# Substitutions in a minibinder against a TF-B3 domain-containing protein

The target was a TF-B3 domain-containing protein from Heracleum sosnowskyi.

Target sequence: MDSTSKFFKLLSRGDCLLTHLFVPHVFCEKYASAIPLTVKMIVRNGYEIWVDFDKKNERFIGLGYFFSHFSLVGGQSLVFEYIGGFNFKVSIFGLDGSEIEYPNIVHHLQSCRPRNGLLYTENRYLYEKLVV

Starting sequence of the 94-residue binder: MSELEKLIEESAKIIKDNNISLNAPKLIEKLLKVYAKGDKEEREKIKKIIGVLFYNIFGDKIESSKLIAEFEVDDKTFVLYIDLNKGSVEIEEV

The predicted pose of the binder on its target:
Amino acid sequence: MDSTSKFFKLLSRGDCLLTHLFVPHVFCEKYASAIPLTVKMIVRNGYEIWVDFDKKNERFIGLGYFFSHFSLVGGQSLVFEYIGGFNFKVSIFGLDGSEIEYPNIVHHLQSCRPRNGLLYTENRYLYEKLVV
Amino acid sequence: MSELEKLIEESAKIIKDNNISLNAPKLIEKLLKVYAKGDKEEREKIKKIIGVLFYNIFGDKIESSKLIAEFEVDDKTFVLYIDLNKGSVEIEEV
């Protein structure tokens, strides 16, 4: 039987302004040891973003582009599903309670929040293309 | 009319009137506020109402039957273990 790998969050205005989102403690007790410090949020329209998982404080950090892309300002509901590895599937429900009409994908150049200040994946890709 | 009776009427109206999604999360917070102070019988009624509300919001929209929700109400934290197939909830105060 699948244990509870999904959790619900009601977004506050504060969450959207701070671009942080706390993860239920019970979920973290069960899954945090398996979840890496950088995770991928996947939405069914194909949108993907990398965010930090602050394991110590049990929260996602770096959700600014995510909230901006989906015009989330508070009052919306989210359902997160951990699907293994670094992957989370996210479903977004608008103020009317229906799953939103997802916008066209706009990919942001910075999808990870590097602690060392390096845009490592993008720069490495460019160097590999130039050398080859 | 008691606070719980008002909330029961509000819950029934929301379920019937197809406006569940706009008001249900805030109603769940109100129900948890009464739950925190309620006796055993009141707590069981409130758990049933919350379960039905979640079922009506998400029951046919999320393929998995179970989710966790966490609500902070009046400096208390409640963890809800929701079974969408049954329309039921277990509540843990942490």
């Amino acid at each position: 039987m699948d244990s509870t790998s999904k959790f619900f969050k009601l977004l506050s205005r504060g969450d959207c302004l701070l671009t942080h989102l706390f993860v239920p403690h019970v979920f973290c007790e069960k899954y945090a040891s398996a979840i890496p410090l950088t995770v991928k949020m996947i939405v069914r329209n194909g949108y993907e973003i990398w965010v930090d998982f602050d394991k110590k404080n049990e929260r996602f950090i770096g959700l600014g582009y995510f909230f901006s892309h989906f015009s989330l300002v508070g009052g919306q509901s989210l359902v997160f599903e951990y699907i293994g590895g670094f992957n989370f599937k996210v479903s977004i429900f608008g103020l009317d309670g229906s799953e939103i009409e997802y916008p066209n994908i706009v990919h942001h150049l910075q999808s990870c929040r590097p602690r060392n200040g390096l845009l490592y994946t993008e720069n490495r890709y460019l160097y590999e293309k130039l050398v080859v | 009319m008691s606070e719980l009776e008002k909330l029961i009427e509000e819950s029934a109206k929301i379920i019937k009137d197809n406006n569940i999604s706009l008001n249900a999360p805030k109603l769940i917070e109100k129900l948890l506020k009464v739950y925190a102070k309620g006796d055993k019988e009141e707590r069981e009624k409130i758990k049933k109402i919350i379960g039905v509300l979640f079922y009506n919001i998400f029951g046919d929209k999320i393929e998995s039957s179970k989710l966790i929700a966490e609500f902070e109400v009046d400096d208390k934290t409640f963890v809800l273990y929701i079974d969408l197939n049954k329309g039921s909830v277990e509540i843990e105060e942490v």

All structures and binding outcomes described here are computational predictions, and none has been measured.

## E70K

The first candidate reversed the charge of binder Glu70, which sat in the first strand against target Pro24. The substitution was computed to be unfavorable, and the parent sequence was kept. No reliable complex emerged, so the lysine's contacts are unknown. The site may prefer an acidic side chain, or simply a shorter one.

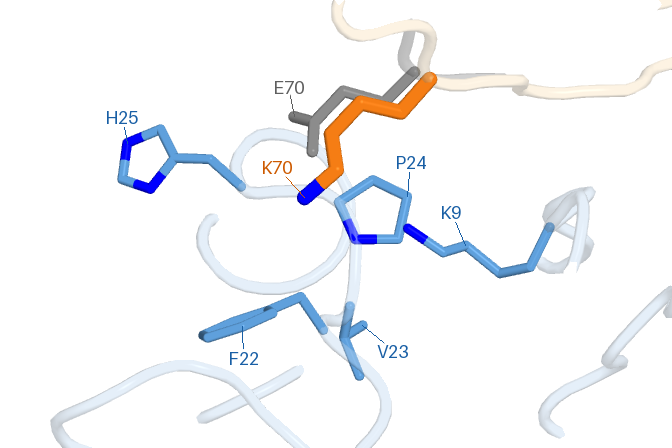
E70K laid onto the parent's pose near target Lys9, Pro24 and His25, with the old side chain gray, the new one orange and target residues blue. Only one of the repeated predictions is pictured each time, with dashes for its possible hydrogen bonds; a bond that most other predictions lack is treated as absent in the text.

## A69L

Next door, binder Ala69 rested its methyl group on target Phe8. Enlarging it to leucine was expected to hurt binding, and the candidate was dropped. Its placement on the target was uncertain, but a plausible reading is that the strand lay too close to Phe8 to admit more bulk.

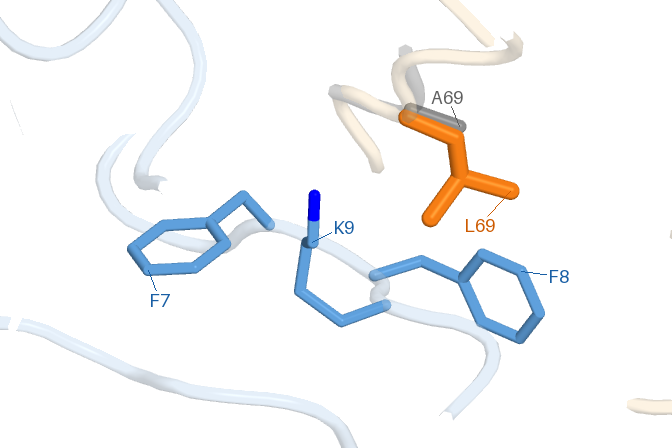
A69L superimposed on the parent's pose, with target Phe7, Phe8 and Lys9.

## F71K

Binder Phe71, further along the strand, also touched target Phe8. A lysine here was computed to be unfavorable, leaving the parent sequence in place. The model gave no trustworthy binding mode. Trading an aromatic ring for a charge probably suited this nonpolar patch poorly, and might also have disturbed the binder's own packing.

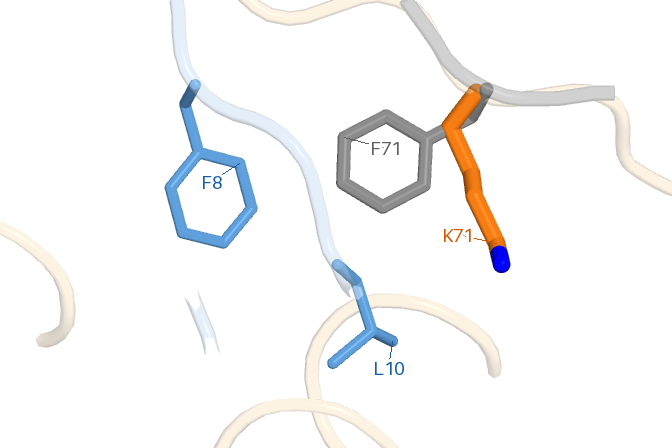
F71K with target Phe8 and Leu10.

## S64T

In the loop before that strand, binder Ser64 lay against target Lys6. Threonine was expected neither to help nor to hurt, and was not adopted. It kept the Lys6 contact, and its extra methyl group apparently found nothing useful to do.

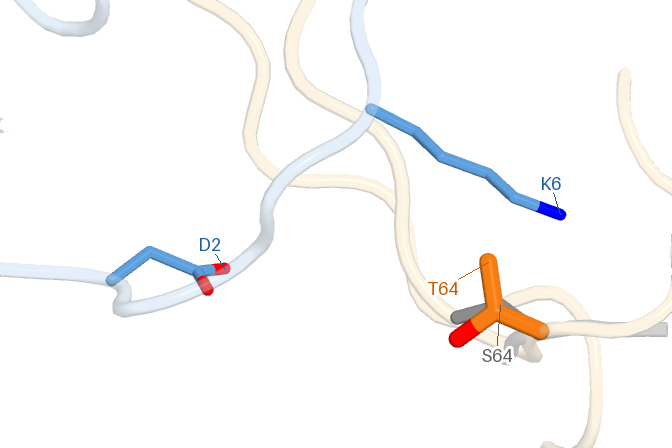
S64T with target Asp2 and Lys6.

## K61L

Binder Lys61, in the same loop, only grazed target Phe93. Its replacement by leucine was computed to be favorable, and this candidate became the parent sequence. Leu61 settled against Phe93, while binder Ser64 lost touch with target Lys6. A branched hydrocarbon probably covered the aromatic ring better than a flexible, charged chain had.

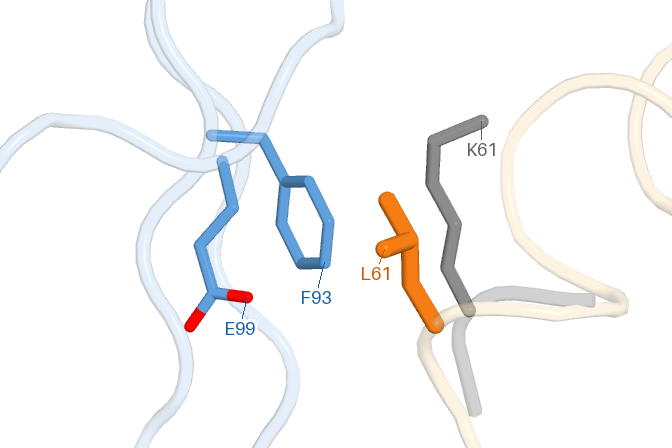
K61L with target Phe93 and Glu99.

## I62M

The neighboring binder residue, Ile62, touched target Lys6, Val79 and Phe93. Methionine came out as neutral for predicted binding, so isoleucine stayed. Met62 retained Lys6 and Val79 but no longer reached Phe93, suggesting some latitude in the shape of this hydrophobic side chain.

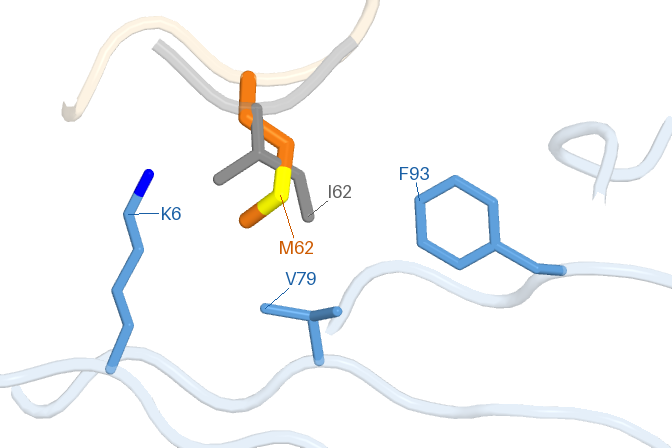
I62M with target Lys6, Val79 and Phe93.

## S21G, I57L, G59K and E92K

This candidate combined four binder substitutions. Ser21, in the second helix, brushed target Leu95 and Asp96, and Ile57, in the third, brushed target Gly97. Neither Gly59 in the following loop nor Glu92 in the last strand had a persistent partner on the target.

Together the substitutions were expected to help, and all four passed into the parent sequence. Gly21 formed a backbone hydrogen bond with target Leu95, and Leu57 packed against target Phe8. Lys59 bonded backbone to backbone with target Gly97 and leaned on target Ser98, while Lys92 remained uninvolved. Elsewhere, binder Tyr81 picked up target Met1, but binder Leu61 and Phe71 lost their contacts with target Phe93 and Phe8, respectively. Closer backbone pairing with the target loop may explain the gain, though no single substitution can be credited.

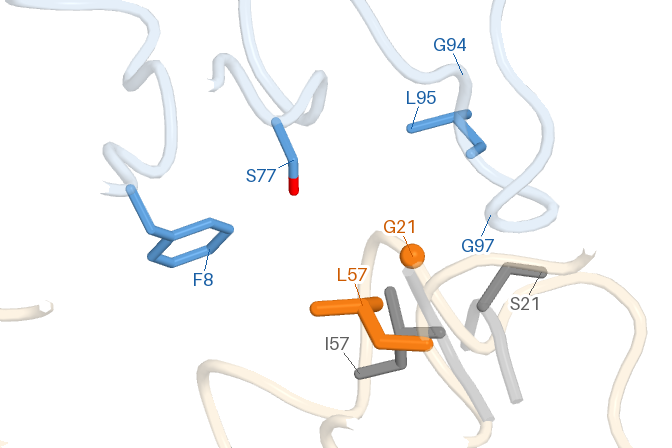
S21G and I57L, with the old binder laid onto the new pose, near target Phe8, Ser77, Gly94, Leu95 and Gly97.

## P25A, K59A, K66F and E70R

Binder Pro25, in the second helix, rested on target Leu10, and binder Lys59 held target Gly97 and Ser98. In the first strand, binder Lys66 skimmed target Asp2 and Lys6, while binder Glu70 touched target Pro24 and hydrogen-bonded to the backbone of target His25.

Changing all four was computed to be strongly unfavorable, and none was kept. No dependable complex was obtained. Another positive charge at position 70 is a suspect, given E70K, but the other substitutions could have contributed as well.

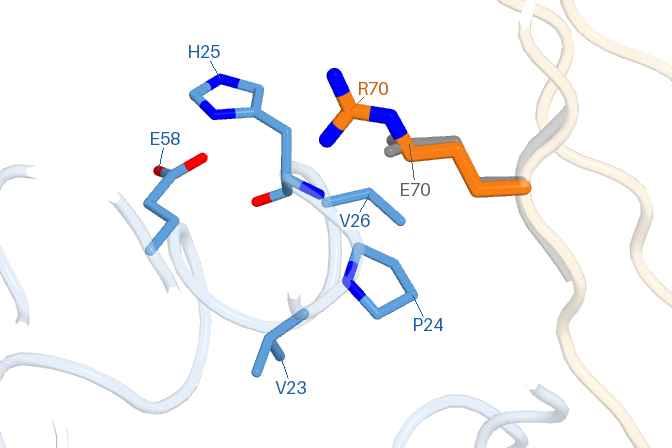
E70R laid onto the parent's pose, with target Val23, Pro24, His25, Val26 and Glu58.

## F58V

Binder Phe58, just past the third helix, lay against target Phe8, Val79 and Phe93. Shrinking it to valine was expected to help greatly, and the candidate became the parent sequence.

Val58 kept Phe8 and Phe93 and gave up Val79. Nearby, binder Asp60 now touched target Glu99 and hydrogen-bonded to its backbone, and binder Leu61 regained target Phe93. The rigid ring had probably been too bulky, and removing it may have let the whole loop seat more closely.

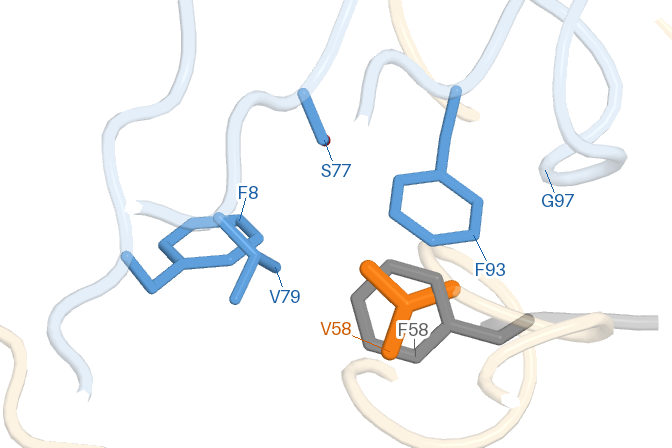
F58V with target Phe8, Ser77, Val79, Phe93 and Gly97.

## A69T

Binder Ala69, still against target Phe8, was next changed to threonine. This was computed to be unfavorable, and alanine was retained.

Thr69 touched Phe8 and added a hydrogen bond to its backbone. Binder Glu70 gained contacts with target His25 and the backbone of target Val26, but binder Ile68 lost target Pro24 and Val26. As with leucine, the likely trouble was size: the larger residue seems to have shifted the strand, at a cost the new hydrogen bonds did not repay.

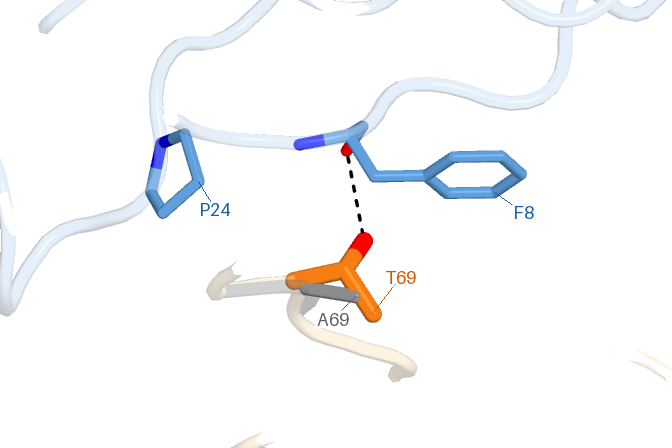
A69T with target Phe8 and Pro24.

## E70K

E70K was then made in the current parent sequence, where binder Glu70 touched target Pro24 and bonded to the backbone of target His25. The substitution was expected to hurt severely and was discarded. Again no credible pose was found. A carboxylate can accept a hydrogen bond from a backbone amide, whereas lysine's ammonium group cannot, which may be why this site favored glutamate.

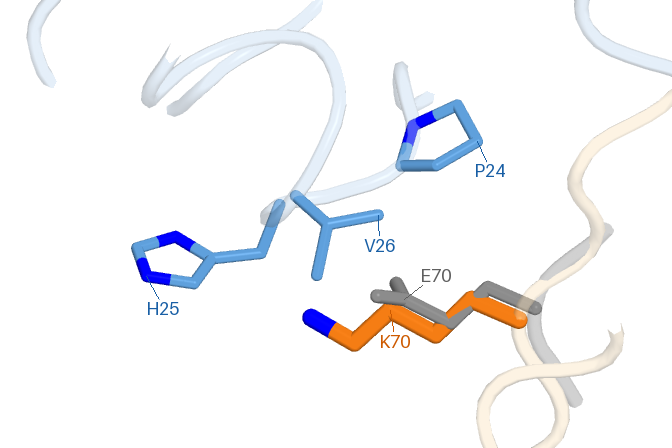
E70K overlaid on the parent's pose, with target Pro24, His25 and Val26.

## I68V

Binder Ile68 paired its backbone with target Lys6 and Phe8, and its side chain met target Thr4, Pro24 and Val26. Shortening it to valine left computed binding about the same, and the parent sequence stood. Val68 preserved the backbone hydrogen bonds and touched target Phe7 and Val26. Both residues are beta-branched and suit a strand, which probably mattered more than their exact reach.

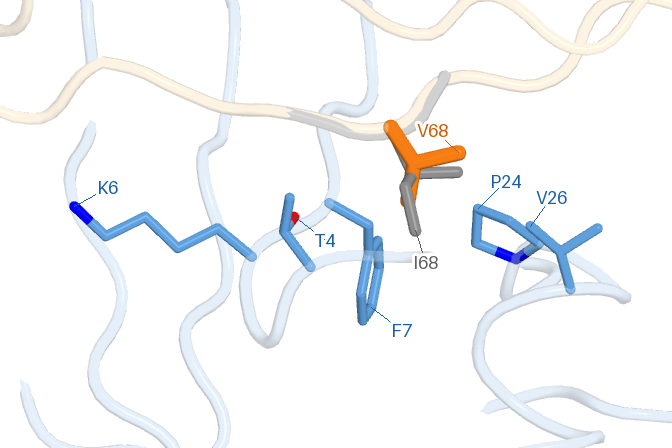
I68V with target Thr4, Lys6, Phe7, Pro24 and Val26.

## K33R

Binder Lys33, in the second helix, had no lasting contact with the target. Arginine was computed to be neutral and was not carried forward. It made no lasting contact either, so this conservative exchange had little opportunity to matter.

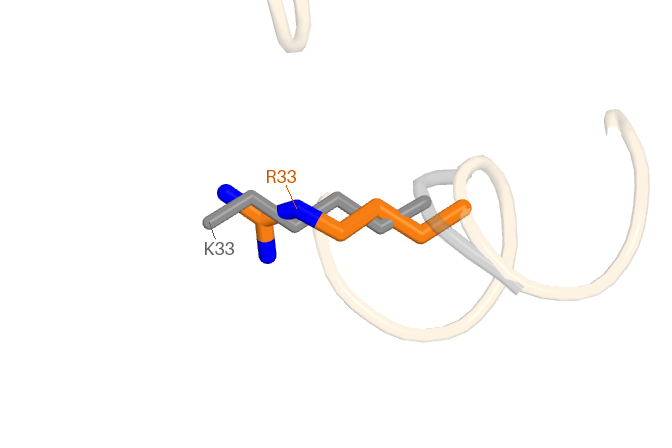
K33R, with no target residue close enough to be drawn.

## N19D, I20L, K59S and E63P

At the start of the second helix, binder Ile20 shared a backbone hydrogen bond with target Leu95 and touched target Asp96, while the preceding Asn19 grazed Leu95. Binder Lys59 lay against target Gly97 and bonded to the backbones of Asp96 and Gly97. Binder Glu63, in the same loop, just reached target Lys6.

The four substitutions together were expected to make little difference, and the parent sequence was retained. Asp19 still grazed Leu95, Leu20 kept the backbone bond, and Ser59 bonded to Gly97 through both backbone and side chain. Pro63 had no stable contact. Binder Phe71 regained target Phe8, while binder Ile68 lost target Val26. The surviving backbone bonds probably explain the tolerance, although opposing effects could have cancelled.

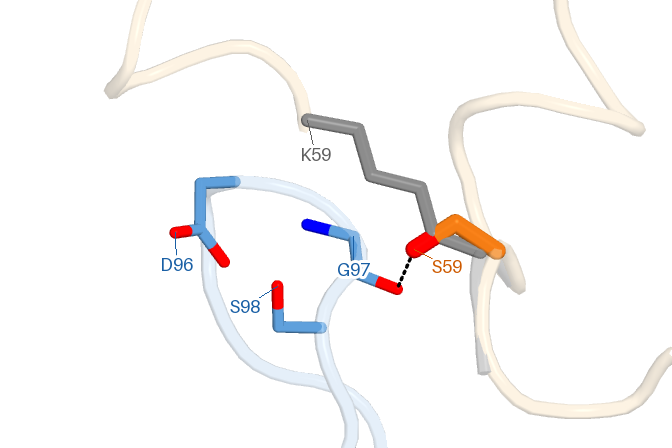
K59S with target Asp96, Gly97 and Ser98.

## N18P

Binder Asn18, in the loop before the second helix, made a backbone hydrogen bond with target Asp96. Proline was computed to be neither favorable nor unfavorable, and asparagine stayed. The bond persisted. Because proline has no amide hydrogen, it presumably ran through the binder's carbonyl oxygen.

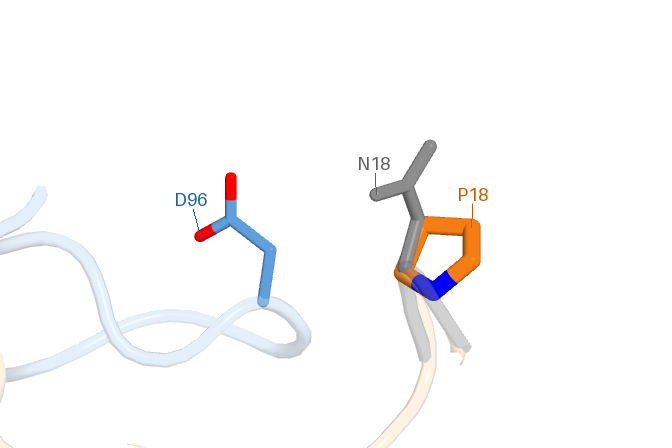
N18P with target Asp96.

## V58L

Binder Val58 sat against target Phe8 and Phe93. Leucine was expected to serve about equally well and was not adopted. It kept both partners and added target Val79, while binder Phe71 again touched target Phe8. Phenylalanine had also reached Val79, so its disadvantage probably lay in the size and shape of the ring rather than in that contact.

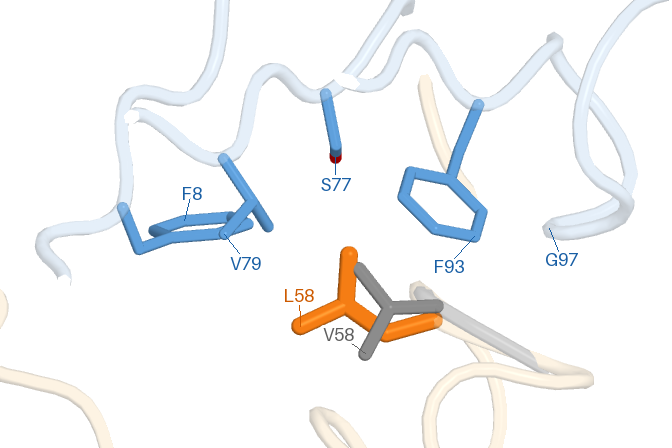
V58L with target Phe8, Ser77, Val79, Phe93 and Gly97.

## The best design and what the target prefers

The best design was the F58V candidate, carrying S21G, I57L, F58V, G59K, K61L and E92K. It had a confidently modelled interface and was predicted to bind far better than the starting design.

Final sequence: MSELEKLIEESAKIIKDNNIGLNAPKLIEKLLKVYAKGDKEEREKIKKIIGVLFYNLVKDLIESSKLIAEFEVDDKTFVLYIDLNKGSVEIKEV

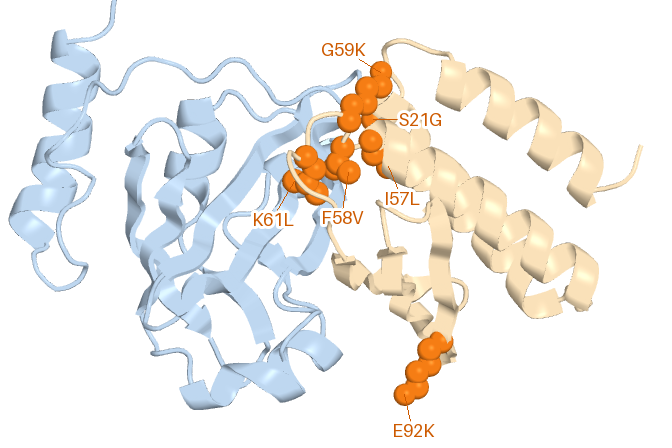
The final complex, with the target pale blue, the binder pale orange and side chains that differ from the start as orange spheres.

The predictions favor nonpolar cover for target Phe8 and Phe93. Binder Phe54, Leu57, Val58 and Ala69 met Phe8, while Val58 and Leu61 met Phe93. Position 58 did best with a modest aliphatic side chain, valine or leucine, and position 61 preferred leucine to lysine.

They also favor backbone pairing in two regions. Binder position 68, as isoleucine or valine, paired with target Lys6 and Phe8, flanked by a small alanine at 69 and a glutamate at 70 that reached the backbone of target His25. Binder positions 18, 20, 21, 59 and 60 hydrogen-bonded to the target backbone between Leu95 and Glu99, where several side-chain changes were tolerated.

The choices to avoid, by these predictions, are phenylalanine at binder position 58, added bulk at 69, a positive charge at 70 and lysine at 71.